The target is an RloB domain-containing protein from Bacillota.

Target sequence: MPRLVNGERKITNPKPENAGKLLIFCEGYTEYNYLDYFKRYIDNNLRAKYSDIVIEPMNAKGNAMQVYNYAEDFLKKEENASKYIYYEKHLVFDCDAPENIQQVITLMKDSGNDYILDYSNLLFETWLVMHFQNLEPEKDNSKRTIIKLMRDYLKVTKYTNKIKASKGTIGKILGSNGNEKIRAAIENAKLLEKHWEDKGKDMDRDITQMNPAVDIYKLIERLLDEIVYLCG

Starting minibinder sequence: SELAAEIERAIEIIRELAASGLSIAEKRAQALEIHATFQEFHEQIKEAPPEEQDELRRILSRAHQLLRRLVRALEREEAAEKERRAS

The two are predicted to dock like this:
């Protein structure tokens, strides 16, 4: 298991906020396996008993609407509604099938479940590539280019569904210095966010025009901060 | 708006509850009652003028966040009390 705390420990004041109780709905096994790395660090730490991370992967590759519908169906069941009443509820999805994402944002806002959106534009692999290099808005950030970069960094000839589903893939991306890679990716994501703000873009209105843009970094930073505090 | 004031009042009630001397059990019971009103707020926002709806949703989301933080704090207090009794 790659180390998320290598070389980072410092005594900090104030203490970072706990991750808390999170219920996360994501589209596929790549997102699941990535988030599961953080969950395992928290699950294996006796001092983390007030945080609970529950990840609900979908069985079918889909789009933002399918993630939303799954979450609504899951929470309509009384057992789940009761169990997760005070969990922070996250929807994690890609923007590479954008035709219904504006609809989903509206539906999320009208839902009684107070969903938080964690998106990756154009796709989750955009976020993964940022672990290896900065991405810039003026360069080619197309799906084809991002998948080519994934092949190059993973040293494979094809980026197959088998590779996407493998837990070993996330381990290769993070390596022995995963915390440094994640911190670099977070800084790039903040620069991208600033870029779109400077252009007057609003995520809720303009997400289809904002490639690359990644806001899942906010969730990841929060998780990493707690893990470093707990494990460093 | 009148609805915004109602949601802001719920936020104030959450803060007062957090600071109160009530027992953990009493605070949990009141937190559940407050959460039940959030569904009514969600439905009322749908009936508000469209130009007001986004701001109302932001205020209500803040209320959700505050309530979750209160409940997390209560869970920590409850666990600490059980730990003291077990030692």
């Amino acid at each position: 298991m790659p180390r998320l705390v290598n070389g980072e420990r410092k005594i900090t004041n104030p203490k970072p906020e706990n991750a808390g109780k999170l219920l996360i709905f994501c589209e596929g096994y790549t997102e699941y396996n990535y988030l599961d790395y953080f969950k395992r660090y928290i699950d294996n730490n006796l001092r983390a008993k007030y945080s609970d991370i529950v990840i609900e992967p979908m069985n079918a590759k889909g789009n933002a609407m399918q993630v939303y519908n799954y979450a609504e169906d899951f929470l309509k069941k009384e057992e789940n509604a009761s169990k997760y009443i005070y969990y922070e509820k996250h929807l994690v999805f890609d923007c590479d099938a954008p035709e219904n994402i504006q609809q989903v944002i509206t539906l999320m806002k009208d839902s009684g479940n107070d969903y938080i959106l964690d998106y990756s534009n154009l796709l989750f692999e955009t976020w993964l590539v940022m672990h290896f290099q900065n991405l810039e808005p003026e360069k080619d950030n197309s799906k084809r280019t991002i998948i080519k970069l994934m092949r190059d960094y993973l040293k494979v000839t094809k980026y197959t569904n088998k590779i996407k589903a493998s837990k070993g893939t996330i381990g290769k991306i993070l390596g022995s210095n995963g915390n440094e890679k994640i911190r670099a990716a977070i800084e790039n994501a903040k620069l991208l966010e600033k870029h779109w703000e400077d252009k007057g873009k609003d995520m809720d209105r303009d997400i289809t025009q904002m490639n690359p843009a990644v806001d899942i970094y906010k969730l990841i930073e929060r998780l990493l901060d707690e893990i470093v505090y707990l494990c460093g | 708006s009148e609805l915004a004031a109602e949601i802001e009042r719920a936020i104030e009630i959450i803060r007062e509850l957090a600071a109160s001397g009530l027992s953990i059990a009493e605070k949990r019971a009141q937190a559940l009652e407050i959460h039940a009103t959030f569904q009514e707020f969600h439905e009322q926002i749908k009936e508000a003028p469209p130009e007001e709806q986004d701001e109302l949703r932001r205020i209500l989301s803040r209320a959700h966040q505050l309530l979750r933080r209160l409940v997390r704090a209560l869970e920590r207090e409850e666990a600490a009390e059980k730990e003291r009794r077990a030692s």

All structures and binding changes described here are computational predictions, not measurements.

## Candidate 1

A79→I, in helix 3 of the binder, is computed to be highly favorable relative to the starting design. Alanine only grazes Y50 in a target loop, whereas isoleucine packs against it. The larger hydrophobic side chain probably buries more of the aromatic ring. I79 is carried forward.

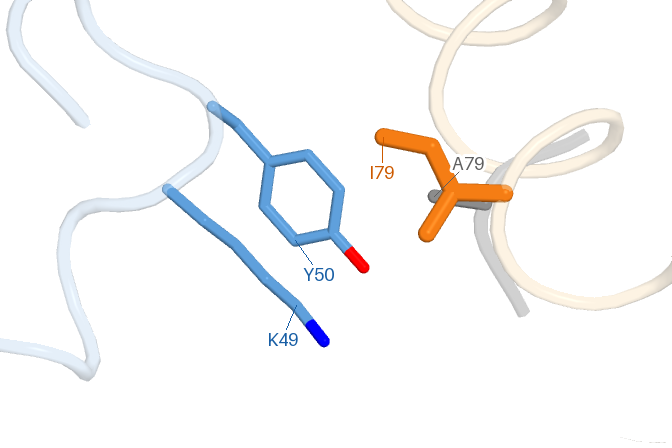
A79→I beside target K49 and Y50, with the old side chain in gray, the new one in orange and target residues in blue. In every panel, a dashed line is a polar contact in that particular model; the text follows the consensus of the predictions, so the two can differ.

## Candidate 2

With A31→K in binder helix 2, predicted binding is much weaker than for the best design so far. Alanine makes marginal contact with target Y86, and the lysine variant cannot be placed reliably on the target. A long, charged side chain may not fit beside this tyrosine. A31 stays.

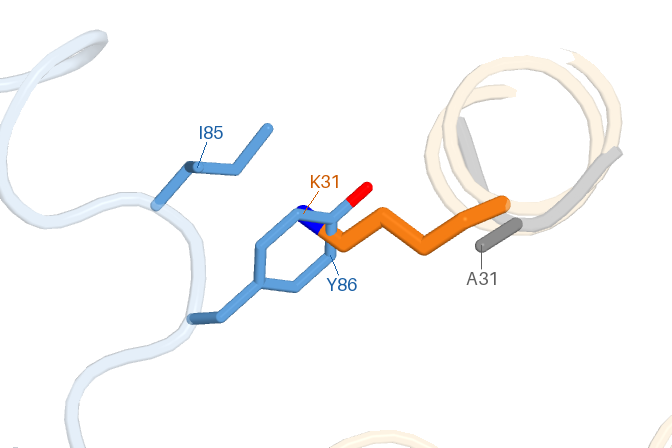
A31→K superimposed on the earlier design's pose, with target I85 and Y86.

## Candidate 3

R72→V in helix 3 leaves predicted binding essentially unchanged. Arginine forms a salt bridge with target E17 and rests against G20, but also lies near the target's positively charged R222. Valine makes no persistent contact, while binder R68 gains packing with target Y87. Lost attraction and relieved repulsion may roughly cancel. The mutation is not kept.

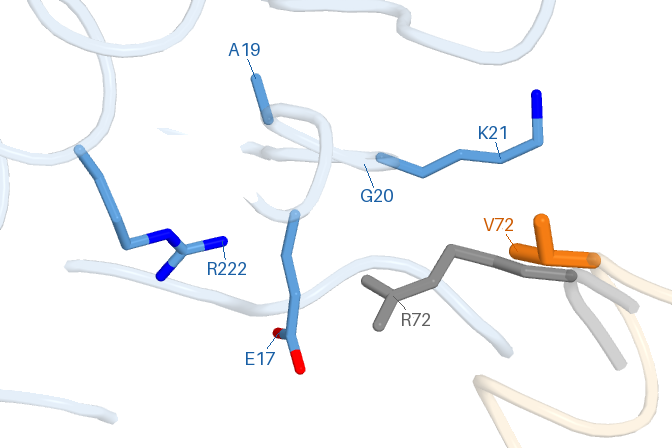
R72→V with target E17, A19, G20, K21 and R222.

## Candidate 4

The helix 3 mutation R76→A is computed to be neutral and is set aside. Both residues lie against target Y50, which suggests that arginine's length and charge add little here.

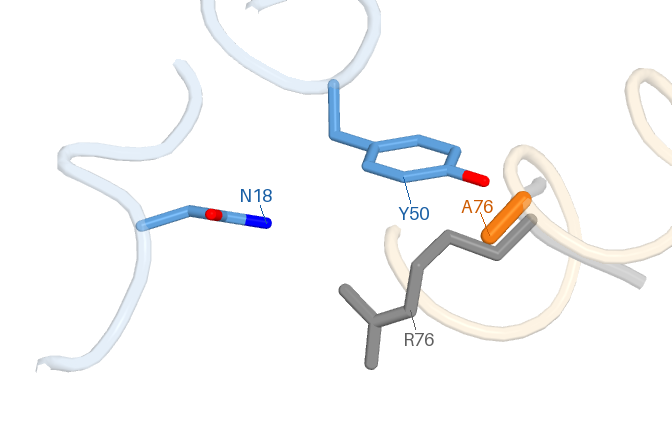
R76→A near target N18 and Y50.

## Candidate 5

H42→N in helix 2 gives stronger predicted binding. Histidine packs against target loop residues S111 and G112 and hydrogen-bonds to the S111 backbone. Asparagine keeps the G112 contact and bonds instead to the backbone of target D110. Elsewhere, binder R72 is no longer close to target R222. A compact polar side chain may fit this stretch of backbone more easily than a ring. N42 joins I79 in the best design so far.

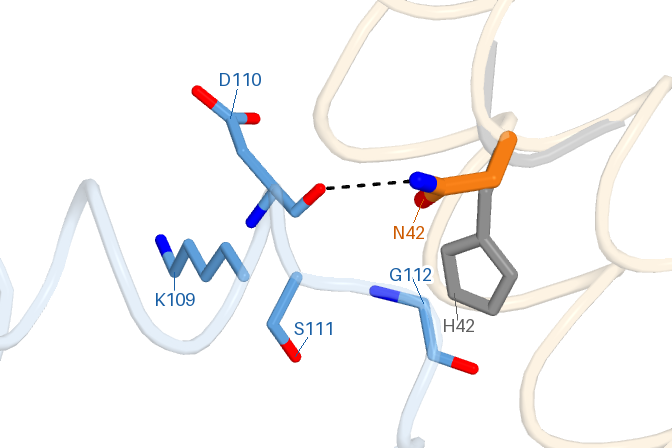
H42→N with target K109, D110, S111 and G112.

## Candidate 6

E75→Q in helix 3 is computed to be strongly unfavorable. Glutamate forms a salt bridge with K21 on a target strand, and no dependable binding arrangement emerges with glutamine. Because the two side chains are similar in size, the missing negative charge is the likely cause. E75 is retained.

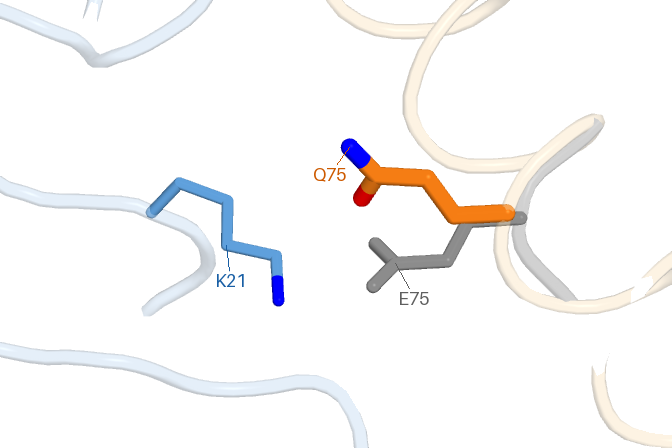
E75→Q overlaid on the earlier design's pose, with target K21.

## Candidate 7

A86→S, near the binder's C-terminus in helix 3, makes no appreciable difference to predicted binding. Neither residue has a lasting contact with the target, so the added hydroxyl has no evident partner there. Alanine remains.

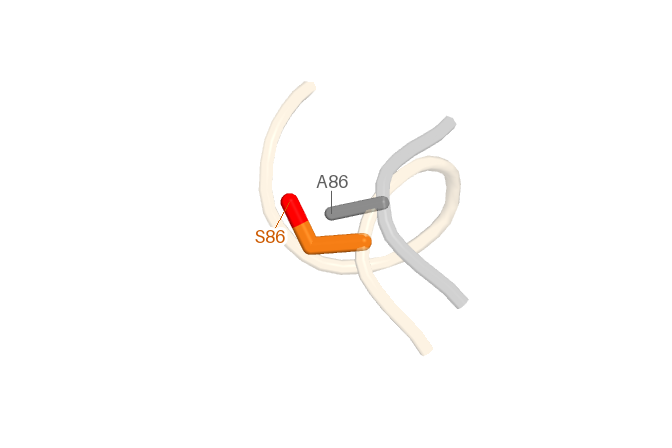
A86→S, with no target residue near enough to be drawn.

## Candidate 8

Combining N42→K in helix 2 with R76→E in helix 3 makes predicted binding much weaker. Lysine trades asparagine's contacts with target D110 and G112 for hydrogen bonds to the backbone of target K109 and S111, plus packing against S111. Glutamate keeps the contact with target Y50 and adds a hydrogen bond to target N18.

Binder R68 gains a salt bridge to target E88, and binder R72 gains a salt bridge to E17 and a hydrogen bond to N18 of the target. Binder S61 loses its hydrogen bond to target D114. These contacts do not readily explain the decline, and this candidate alone cannot assign it to either mutation. Both are dropped.

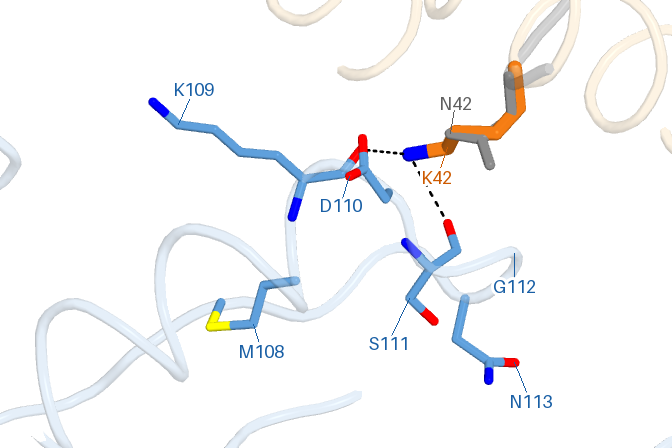
N42→K alongside target residues M108 through N113.

## Candidate 9

Predicted binding is far weaker with R57→Q in helix 3. Arginine lies along K109 and forms a salt bridge with D110, both in a target helix. Glutamine holds neither contact, and the binder adopts a different pose. A side chain large enough to reach this helix may help anchor the binder. R57 stays.

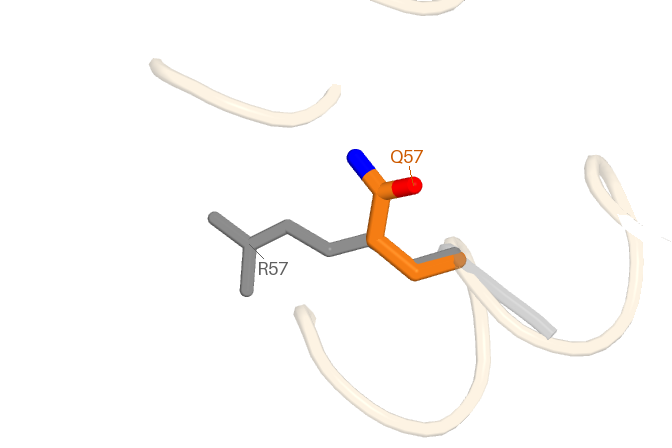
R57→Q with the old binder superimposed on the new pose and no target residue close enough to be drawn.

## Candidate 10

N42→Y in helix 2 is computed to be highly unfavorable. Tyrosine gives up the hydrogen bond to the target D110 backbone, spreads over target S111, G112 and D114, and bonds to the D114 backbone. Broader contact is therefore no guarantee of improvement, and the ring may be too bulky for a good fit against this loop. The mutation is rejected.

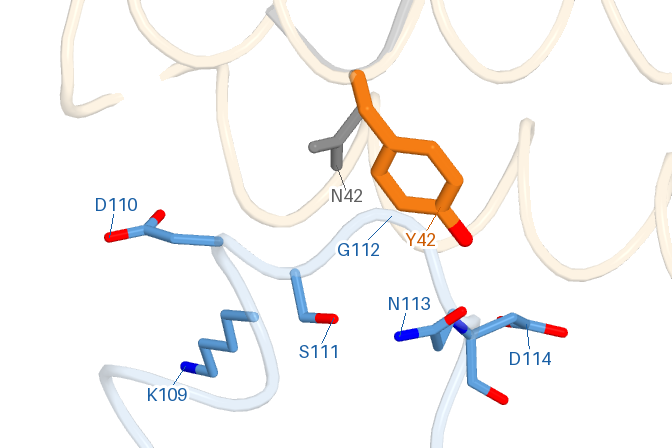
N42→Y alongside target residues K109 through D114.

## Candidate 11

Together, N42→T in helix 2 and R72→W in helix 3 strengthen predicted binding. Threonine remains against target G112 without asparagine's backbone hydrogen bond. Where arginine only brushes target G20, tryptophan packs against G20, K21 and E88 and hydrogen-bonds to the backbone of target Y86. The indole offers both a broad surface and a hydrogen-bond donor, while threonine keeps position 42 compact. Either could contribute, since neither is tested alone. Both enter the best design so far, alongside I79.

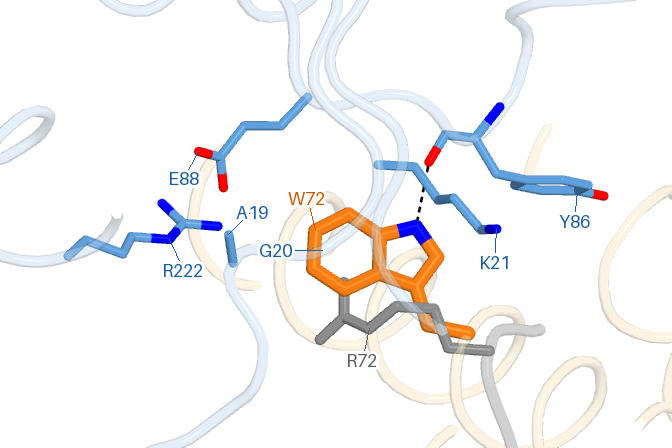
R72→W with target A19, G20, K21, Y86, E88 and R222.

## Candidate 12

S61→R in helix 3 has little effect on predicted binding. Serine hydrogen-bonds to target D114. Arginine packs against that aspartate, forms a salt bridge with it and bonds to the backbone of target Y115. The cost of ordering and desolvating a long, charged side chain may offset these gains. S61 is kept.

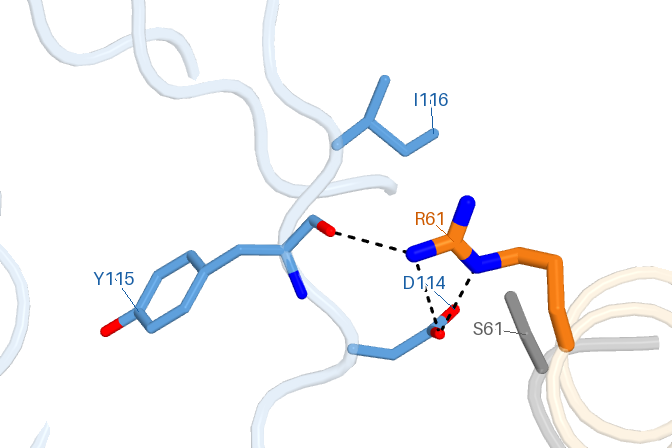
S61→R with target D114, Y115 and I116.

## Candidate 13

At the same position, S61→K is computed to be neutral. Lysine replaces serine's hydrogen bond with a salt bridge to target D114 and also reaches the backbone of target Y115. The small hydroxyl appears to be a sufficient partner for D114, and serine again stays.

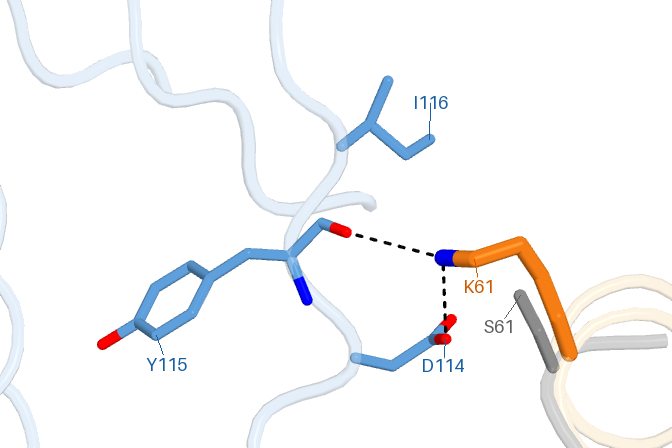
S61→K with target D114, Y115 and I116.

## Candidate 14

On its own, R76→E leaves predicted binding about level and is not adopted. Glutamate preserves the packing with target Y50 and adds a hydrogen bond to target N18. Binder R68 and R69 gain contacts with target Y87 and E17, respectively. This tolerance points to N42→K as the likelier source of the loss in candidate 8, although the surrounding design now differs.

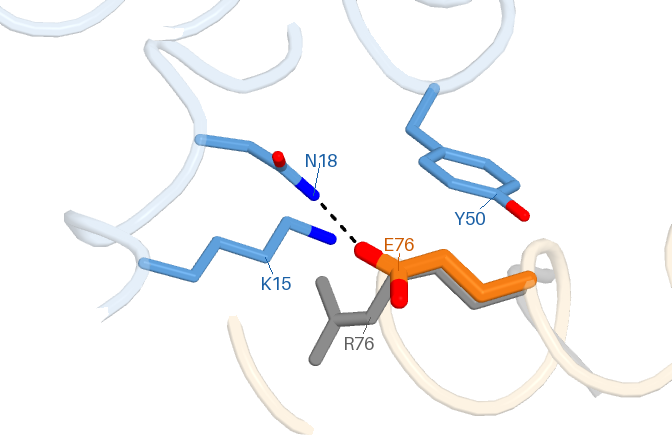
R76→E near target K15, N18 and Y50.

## Candidate 15

R76→A, now in the presence of T42 and W72, again produces no clear change in predicted binding. Alanine, like arginine, contacts target Y50. Elsewhere, binder Q65 gains a hydrogen bond to target E88 and binder R69 packs against target E17, while binder D54 approaches the like-charged target D204. Position 76 seems to accept varied size and charge, and arginine is left in place.

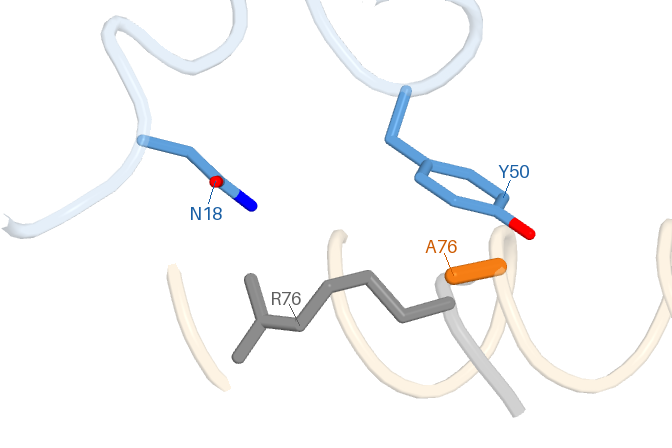
R76→A with target N18 and Y50.

## Candidate 16

Predicted binding holds steady with H64→N in helix 3. Both side chains sit against target D114, so this contact apparently does not require the imidazole ring. The mutation is not carried forward.

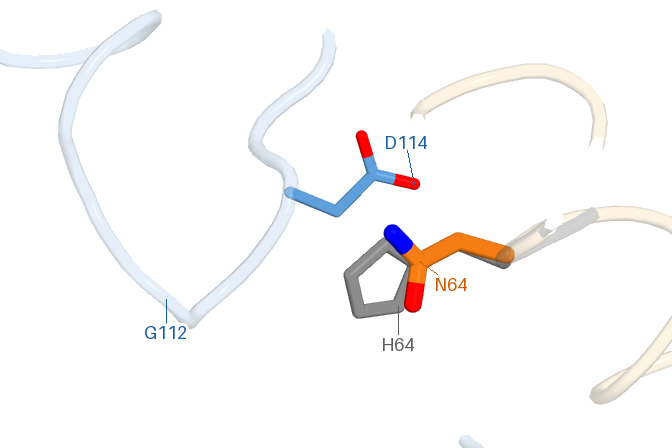
H64→N near target G112 and D114.

## Candidate 17

R57→W in helix 3 is computed to be neither favorable nor unfavorable. Tryptophan loses the salt bridge to target D110 but packs against both K109 and D110. Binder R68 gains contact with target Y87, and binder D54 comes near the negative target D204. Set against the loss with glutamine, this suggests that broad packing on the target helix can substitute for charge pairing. R57 is retained.

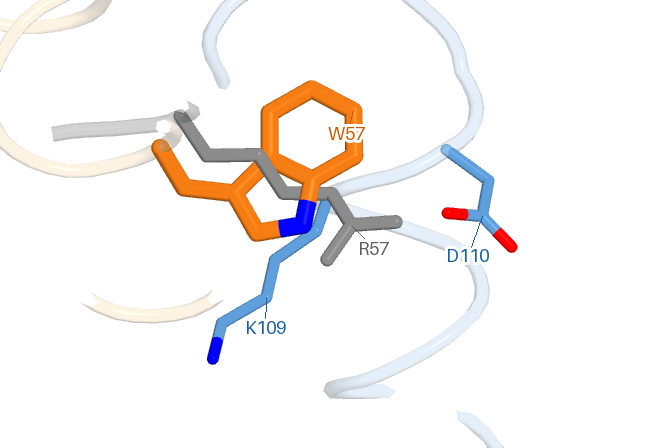
R57→W with target K109 and D110.

## Final design

The best design overall carries H42→T, R72→W and A79→I. Its predicted binding is much stronger than that of the starting design, and its interface is modelled with confidence.

Final sequence: SELAAEIERAIEIIRELAASGLSIAEKRAQALEIHATFQEFTEQIKEAPPEEQDELRRILSRAHQLLRRLVWALEREEIAEKERRAS

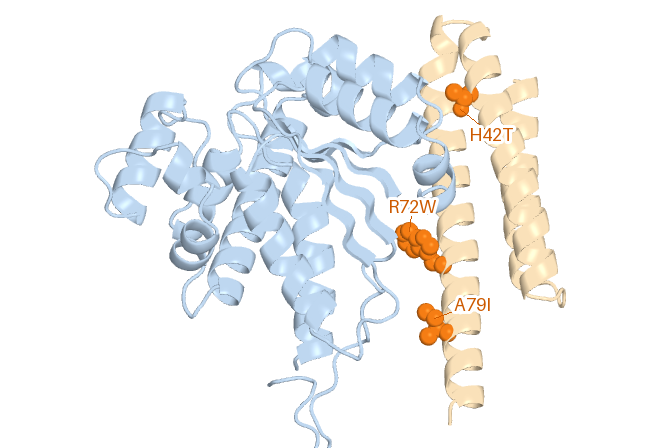
The final complex, with the target in pale blue, the binder in pale orange and the side chains that differ from the start as orange spheres.

The predictions favor a binder whose helix 3 supplies a hydrophobic side chain such as isoleucine at 79 for target K49 and Y50, a negative charge at 75 for target K21, and a large residue, arginine or tryptophan, at 57 for target K109 and D110. They also favor a compact, uncharged polar residue at 42 against target G112: asparagine, or threonine paired with tryptophan at 72, which covers target G20, K21 and E88. Binder L32, L67, R68 and V71 all contact target Y86, although none is varied here.

Binder positions 61, 64, 76 and 86 tolerate the substitutions tried, and extra polar contacts at 61 or 76 bring no predicted gain. The predictions disfavor lysine at 31, glutamine at 57 or 75, and tyrosine or, probably, lysine at 42.